# Mutating an antibody Fv against a mycobacterial sigma factor domain protein

The target is an RNA polymerase sigma factor 70 region 4 type 2 domain-containing protein from Mycobacteriaceae.

Target sequence: MSAFDDAALRYEAALRRLPDAHSLALRLRGAGVADEVICQYLQIEPEGLDSVLELARQKLDAELQKFPKP

Starting heavy chain (HC) and light chain (LC), each numbered sequentially: VH: QVQLQQSGAELMKPGASVKISCKATGYNFTSYLMEWVKQRPGHGLEWIGEIYPYSGRTNYNEKFKGKATFTADTSSNTAYMQLSSLTSEDSAVYYCARGFPGPYFTIDYWGQGTSVTVSS VL: DIKMTQSPSSMYASLGERVTITCKASQDISKYLSWFQQKPGKSPKTLIYRASNLEDGVPSRFSGSGSGQDYSLTISSLEYEDMGIYYCLQNRQLPYTFGSGTKLEIK

Predicted complex (target, then binder):
């Protein structure tokens, strides 16, 4: 298991702890889904997408910081 | 506020080894990847590899296998890179930087750099 | 390895000009591209991740775009503090690789 694969397990666990809309936003952006389609799934206007993604990233960082040290 | 504080400049002789430290503060050290990057004048930036401090697992750029060795001490939140069998080609500034895991991988915070000079 | 061809290697521009720097990947990198700024004597600073997402604290005059193999960084109105060297990085696959850099100077 590579360093990236191992880190990805923690990333996935953190995503599952986010509110569903934030988790969905990050998953769709990570999959390369077009911004217009992401906005349709989130039911938001295009000019709001960057703010939603930034908030979602901030919540993800907070969840990653909650993992206990080994 | 995320900070990565690297050890000071090193003047080394050919054939020696050097160990650069990178102390992390302001975030959970074990939840992120630590990246290592080399910068030589005229050669730009080169990715050396990464370590996941939680598990100690690593990925090395094949170019640097046998040259660089990464470790991490989770009790002191410090990552290390050792460079072995130093030559003049190893003279560079070396950075540690935080890697964000997952599909949004990015390098978001950089250390201040550690200058290594190898002279005869 | 994915080769990143960055252009131009250097340029001069006037204050207030629109500046565009490009990176072309040797294969599709699916927007796994970051942009970094390195001011003289400083460490690199992340400007943009995932091709178009502004890092926290980066001025809004910076923007990124592109898909597939072709990416660009744009400064809508150049300011004196924007002088430095700009690098792209692909993180689509190992080993991660940087562009050769673009030195931006004010004329």
């Amino acid at each position: 298991m590579s360093a990236f694969d191992d880190a990805a397990l923690r990333y996935e666990a953190a995503l599952r702890r986010l509110p569903d809309a934030h988790s969905l936003a990050l998953r769709l952006r990570g999959a390369g889904v077009a911004d217009e389609v992401i906005c349709q799934y989130l039911q938001i206007e295009p000019e709001g997408l960057d703010s939603v993604l930034e908030l979602a990233r901030q919540k993800l960082d907070a969840e990653l910081q909650k993992f206990p040290k080994p | 506020q995320v900070q990565l504080q690297q050890s000071g400049a090193e003047l080394m002789k050919p054939g020696a080894s050097v160990k650069i430290s990178c102390k992390a503060t302001g975030y959970n050290f074990t939840s992120y990847l630590m990246e290592w990057v080399k910068q030589r004048p005229g050669h730009g930036l080169e990715w050396i590899g990464e370590i996941y401090p939680y598990s100690g697992r690593t990925n090395y750029n094949e170019k640097f296998k046998g040259k660089a060795t990464f470790t991490a001490d989770t009790s002191s939140n410090t990552a290390y890179m050792q460079l072995s069998s130093l030559t003049s080609e190893d003279s560079a500034v070396y950075y540690c930087a935080r890697g964000f895991p997952g599909p949004y991988f990015t390098i978001d915070y950089w250390g201040q750099g550690t200058s290594v000079t190898v002279s005869s | 390895d994915i080769k990143m061809t960055q252009s131009p290697s250097s340029m001069y521009a006037s204050l207030g000009e629109r500046v565009t720097i490009t990176c072309k990947a040797s294969q599709d990198i699916s927007k796994y591209l970051s942009w970094f700024q390195q001011k003289p004597g400083k460490s690199p600073k992340t400007l943009i991740y995932r091709a178009s997402n502004l890092e926290d604290g980066v001025p809004s005059r910076f923007s990124g775009s592109g898909s597939g193999q072709d990416y660009s960084l744009t400064i809508s109105s150049l300011e004196y503090e924007d002088m430095g060297i700009y690098y792209c990085l692909q993180n689509r696959q190992l080993p991660y690789t940087f562009g050769s850099g673009t030195k931006l100077e004010i004329k």

All structures and changes in binding described here are predictions, not measurements.

## 1. HC Y104N

Does predicted binding get worse or better with HC Y104N in CDR-H3?

Result: Most likely neither. A small amide replaces an aromatic ring, but neither version has a reliable placement on the target to interpret. The starting design remains the parent, the best design so far.

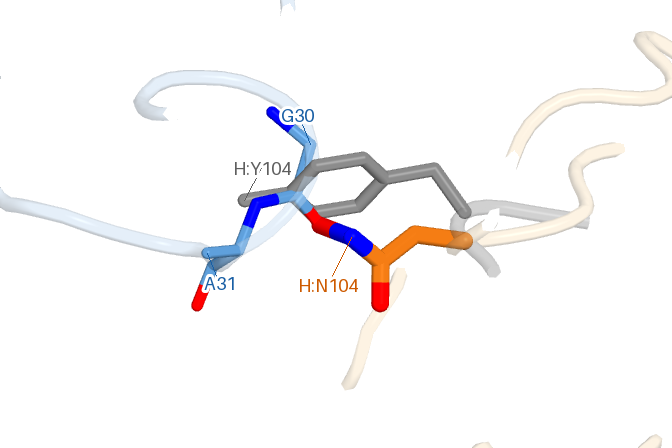
HC Y104N near target Gly30 and Ala31, with the parent overlaid on the new pose (old side chain gray, new orange, target blue). The close-ups each come from a single predicted structure, whose polar contacts are dashed; some don't hold up in repeat predictions, and the text doesn't count them.

## 2. HC L33Q and Y54A

Does the candidate with HC L33Q in CDR-H1 and Y54A in CDR-H2 bind less well than the parent?

Result: Yes, less well, by prediction. Both mutations remove hydrophobic surface, but the poses are too uncertain to show whether that is the cause.

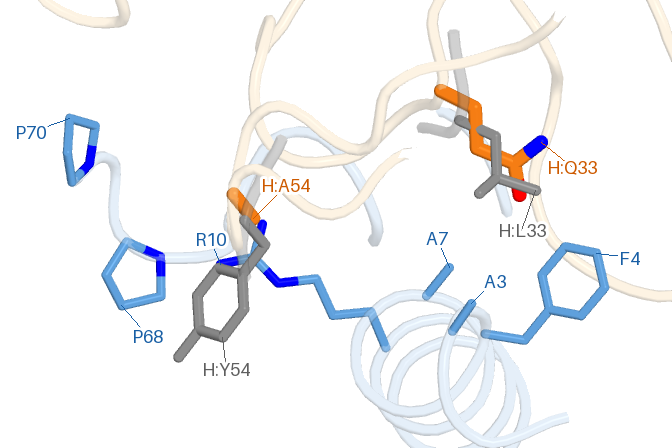
HC L33Q and Y54A with target Ala3, Phe4, Arg10 and Pro68.

## 3. HC Y52D and Y54N

Are HC Y52D and Y54N expected to make the antibody keep, gain or lose binding?

Result: It is likely to lose binding. Two CDR-H2 rings give way to short polar groups, with no dependable pose to explain the loss.

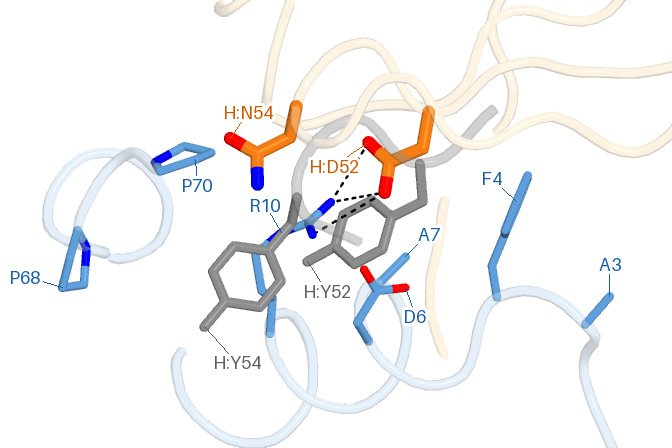
HC Y52D and Y54N with target Asp6, Ala7, Arg10 and Pro68.

## 4. HC Y52W and Y104F

What do HC Y52W and Y104F do to binding?

Result: They impair predicted binding. Both positions stay aromatic and lose a hydroxyl, but their contacts remain unresolved.

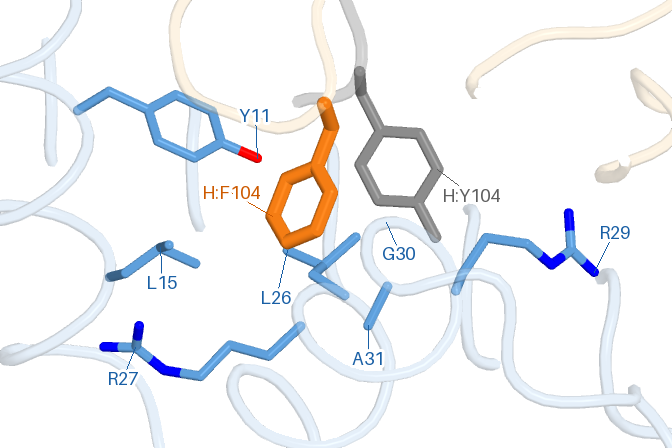
HC Y104F with target Leu26, Arg27, Arg29 and Gly30.

## 5. HC R57G and LC D56N

Is the candidate with HC R57G in CDR-H2 and LC D56N in CDR-L2 a poorer binder than the parent?

Result: Yes, it is predicted to be poorer. Each mutation removes a charge, though the uncertain placement offers no explanation.

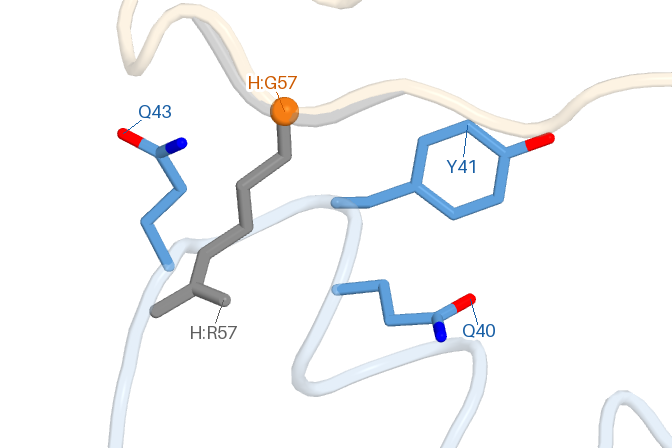
HC R57G near target Gln40, Tyr41 and Gln43, with the parent overlaid on the new pose.

## 6. HC G26Q and S31N

Can you tell whether binding gets worse or better with HC G26Q and S31N in CDR-H1?

Result: Far better, by prediction, and a credible pose emerges. HC Asn31 hydrogen-bonds to target Arg10, Gln65 and the Asp61 backbone, and rests against Leu64. HC Gln26 makes no lasting contact. This suggests that the Asn31 amide suits this polar patch, although neither mutation is tested alone. This candidate becomes the parent.

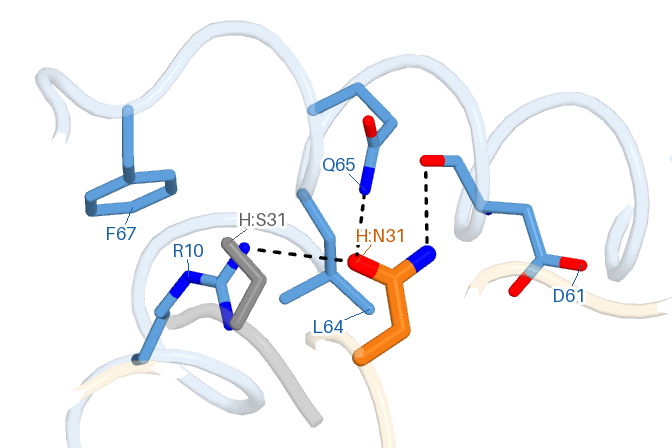
HC S31N with target Arg10, Asp61, Leu64 and Gln65.

## 7. HC F105Y and LC L94S

Does the candidate with HC F105Y in CDR-H3 and LC L94S in CDR-L3 bind less well than the parent?

Result: No, it is predicted to bind better. Either ring at HC 105 lies against target Phe4, and neither residue at LC 94 engages the target steadily. Elsewhere, hydrogen bonds form from HC Asn28 to target Asp61 and from the HC Asn31 backbone to target Tyr11, while HC Thr30 loses its bond to target Gln65. The benefit may therefore be indirect. Both mutations are carried forward.

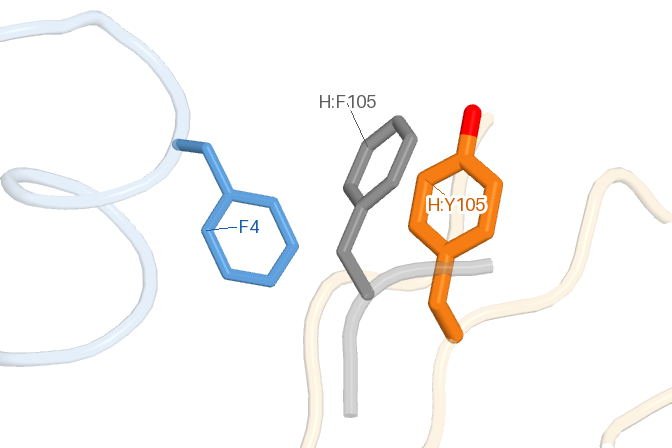
HC F105Y with target Phe4.

## 8. HC Y54I

Is the HC Y54I candidate expected to keep, gain or lose binding?

Result: It is likely to lose a great deal. HC Tyr54 nestles among target Arg10, Phe67, Pro68 and Pro70 and hydrogen-bonds to the Pro68 backbone. Isoleucine touches Arg10, Lys69 and Pro70 but gives up Phe67 and Pro68. Hydrophobic character alone apparently cannot replace the reach and hydroxyl of tyrosine.

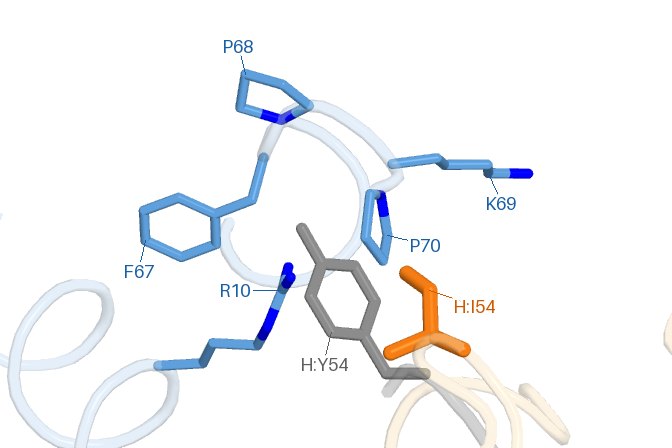
HC Y54I with target Arg10 and Phe67 through Pro70.

## 9. HC S55V and LC R50Y

What do HC S55V in CDR-H2 and LC R50Y in CDR-L2 do to binding?

Result: They impair modelled binding. HC Ser55 hydrogen-bonds to target Asp6, whereas valine only leans on Asp6 and Pro70. LC Arg50 bonds to the target Gly30 backbone, whereas tyrosine just grazes Gly30 and Ala31. Either lost polar interaction could contribute.

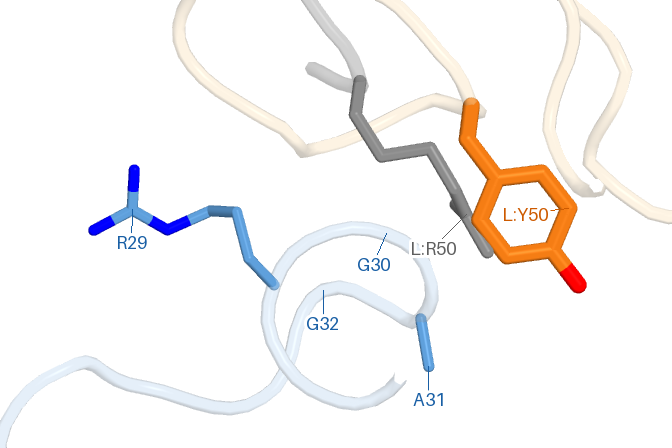
LC R50Y with target Arg29 through Gly32.

## 10. HC E50V and Y54V

Is the candidate with HC E50V and Y54V in CDR-H2 a poorer binder than the parent?

Result: Yes, far poorer by prediction, and its placement becomes unreliable. HC Glu50 only brushes target Ala3 and Phe4 in the parent, so losing the well-connected HC Tyr54 seems the likelier cause, though the effects cannot be separated.

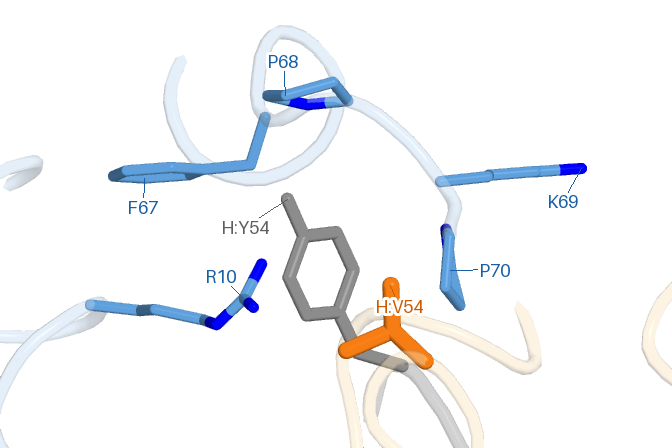
HC Y54V with target Arg10 and Phe67 through Pro70.

## 11. HC E50Y and P103L

Does binding get worse or better with HC E50Y in CDR-H2 and P103L in CDR-H3?

Result: Much worse, as modelled. HC Tyr50 meets target Ala3 and Phe4 more fully than glutamate does, but HC Leu33 and Tyr52 lose touch with Ala3. HC Leu103 keeps proline's contacts with target Leu15 and Arg27 but loses Leu26. Crowding by the ring, or a loop loosened without proline, may be responsible.

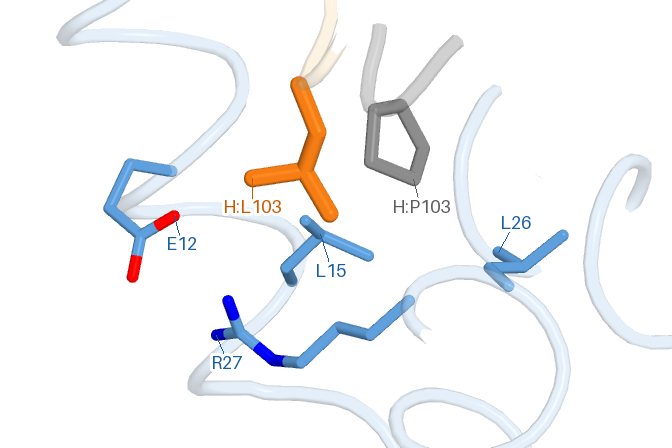
HC P103L with target Glu12, Leu15, Leu26 and Arg27.

## 12. HC T30Q and Y54N

Does the candidate with HC T30Q in CDR-H1 and Y54N in CDR-H2 bind less well than the parent?

Result: Yes, its predicted binding is much weaker. HC 30 trades a backbone hydrogen bond to target Arg10 for contact with Lys69. HC Asn54 bonds to target Arg10 but lacks tyrosine's hold on Phe67, Pro68 and Pro70. HC Asn31 also loses bonds to target Tyr11, Asp61 and Gln65. This again fits a need for tyrosine at HC 54, although T30Q may contribute.

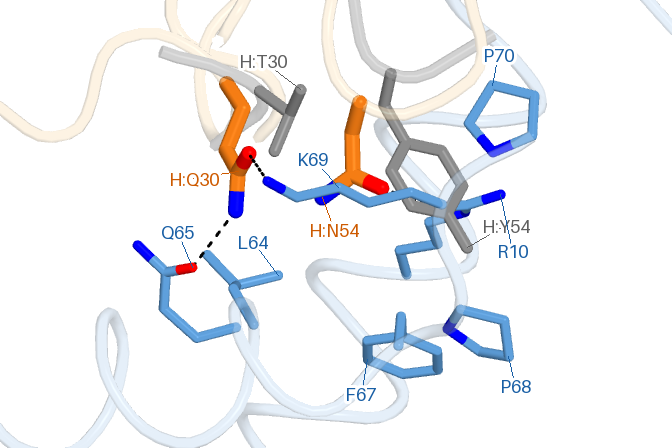
HC T30Q and Y54N with target Arg10, Gln65 and Phe67 through Pro70.

## 13. HC G102L

With HC G102L in CDR-H3, is the antibody expected to keep, gain or lose binding?

Result: It is likely to gain binding. Glycine only skims target Tyr11 and Leu60, while leucine settles against Ala8 and Tyr11, plausibly filling space along that helix. Nearby, LC Asn53 gains a hydrogen bond to the target Arg29 backbone as LC Tyr49 loses its bond to that residue. This candidate becomes the parent.

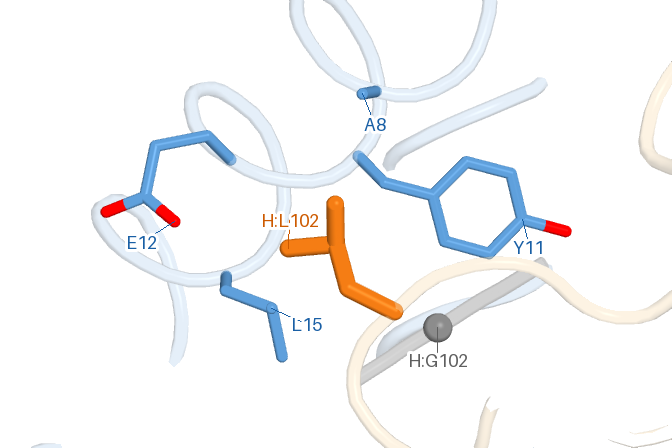
HC G102L with target Ala8, Tyr11, Glu12 and Leu15.

## 14. HC N31Y

What does HC N31Y do to binding?

Result: It greatly impairs predicted binding. Tyrosine keeps the backbone bond to target Tyr11, covers Asp61, Leu64 and Gln65, and bonds to the Gln65 backbone. However, asparagine's bonds to Asp61 and the Gln65 side chain disappear, and HC Asn28 and Tyr32 also lose theirs to target Asp61. The bulky ring appears to disrupt a compact polar network.

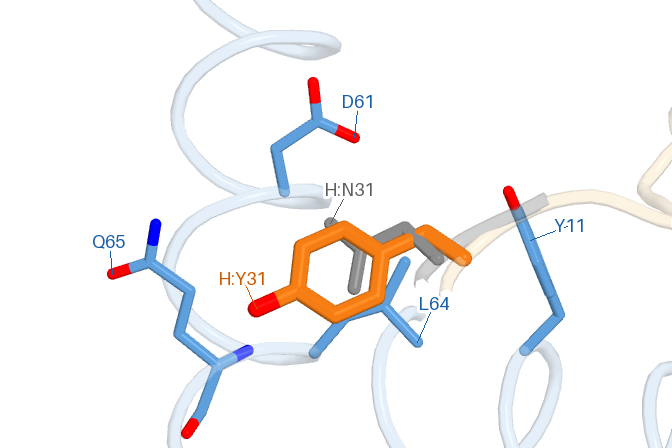
HC N31Y with target Tyr11, Asp61, Leu64 and Gln65.

## 15. HC N28Y

Is the candidate with HC N28Y in CDR-H1 a poorer binder than the parent?

Result: Yes, it is computed to be poorer. Both side chains lie against target Asp61 and Gln65, but only asparagine hydrogen-bonds to Asp61. Packing alone seems a poor substitute beside this carboxylate.

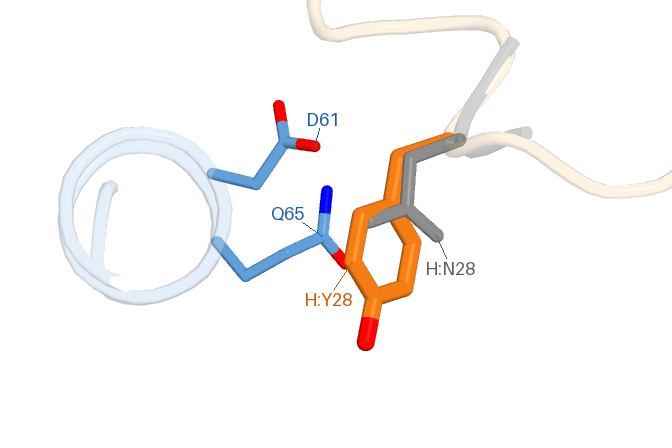
HC N28Y with target Asp61 and Gln65.

## 16. LC Y49W and R50T

Can you tell whether binding gets worse or better with LC Y49W in the framework and R50T in CDR-L2?

Result: Worse, by prediction. LC Trp49 makes fuller contact with target Arg29 than tyrosine does. However, LC Thr50 lacks arginine's bond to the target Gly30 backbone, perhaps because it is too short. HC Tyr104 also loses its packing against target Leu26 and Arg29. Either mutation could be responsible.

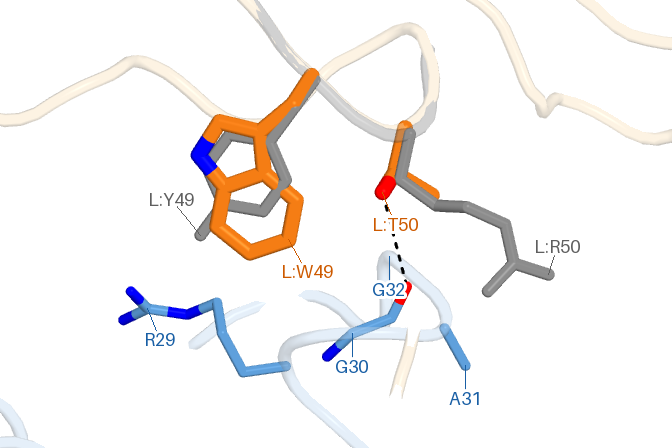
LC Y49W and R50T with target Arg29 through Gly32.

## 17. HC P101F and LC Y96N

Does the candidate with HC P101F in CDR-H3 and LC Y96N in CDR-L3 bind less well than the parent?

Result: Yes, far less well, as modelled. HC Phe101 keeps proline's contact with target Tyr11 but exchanges Phe4 for Ala7 and Ala8. LC 96 loses its faint touch on target Phe4. HC Phe100 lets go of target Arg57 and Leu60, and HC Leu102 of target Ala8. Replacing proline may reshape the loop, though the LC mutation could also matter.

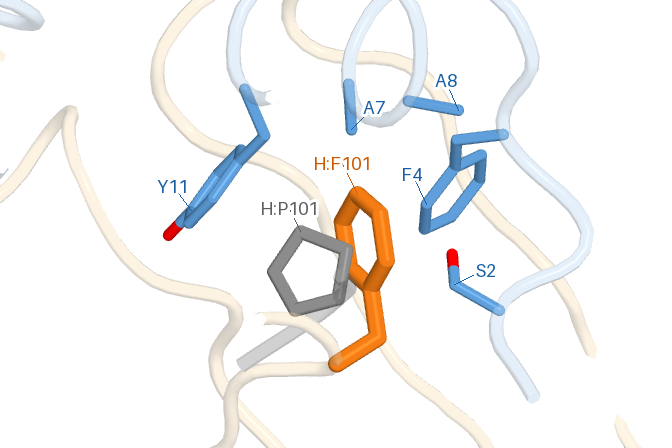
HC P101F with target Phe4, Ala7, Ala8 and Tyr11.

## What the predictions favor

The best design is candidate 13, which carries HC G26Q, S31N, G102L and F105Y plus LC L94S. It has a confidently modelled interface and is predicted to bind far better than the start.

Final sequence: VH: QVQLQQSGAELMKPGASVKISCKATQYNFTNYLMEWVKQRPGHGLEWIGEIYPYSGRTNYNEKFKGKATFTADTSSNTAYMQLSSLTSEDSAVYYCARGFPLPYYTIDYWGQGTSVTVSS VL: DIKMTQSPSSMYASLGERVTITCKASQDISKYLSWFQQKPGKSPKTLIYRASNLEDGVPSRFSGSGSGQDYSLTISSLEYEDMGIYYCLQNRQSPYTFGSGTKLEIK

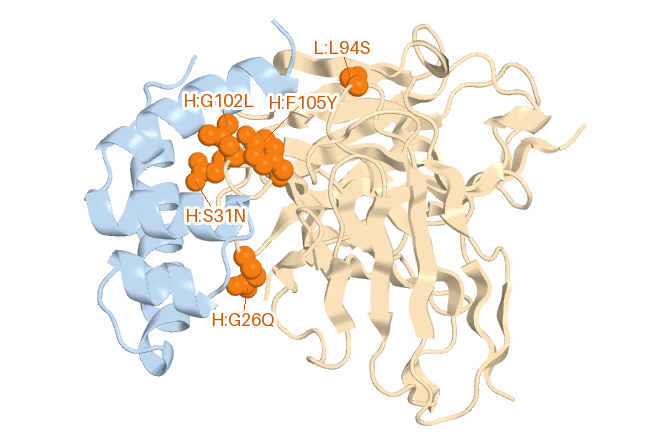
The final complex, with the target pale blue, the binder pale orange and the mutated side chains as orange spheres.

The predictions favor an interface carried mainly by HC. In CDR-H1, they favor small amides at HC 28 and 31, forming a hydrogen-bond network around target Asp61 and Gln65. In CDR-H2, they favor tyrosine at HC 54, spanning target Arg10 and the tail around Pro68. In CDR-H3, they favor leucine at HC 102 against target Ala8 and Tyr11.

With less certainty, because the evidence comes from paired mutations, they also favor prolines at HC 101 and 103, tyrosine at HC 105 beside target Phe4, and hydrogen-bond donors at HC 55 and LC 50 facing target Asp6 and Gly30.

They argue against shrinking HC Tyr54, placing large rings at HC 28 or 31, and trading hydrogen bonds for packing alone.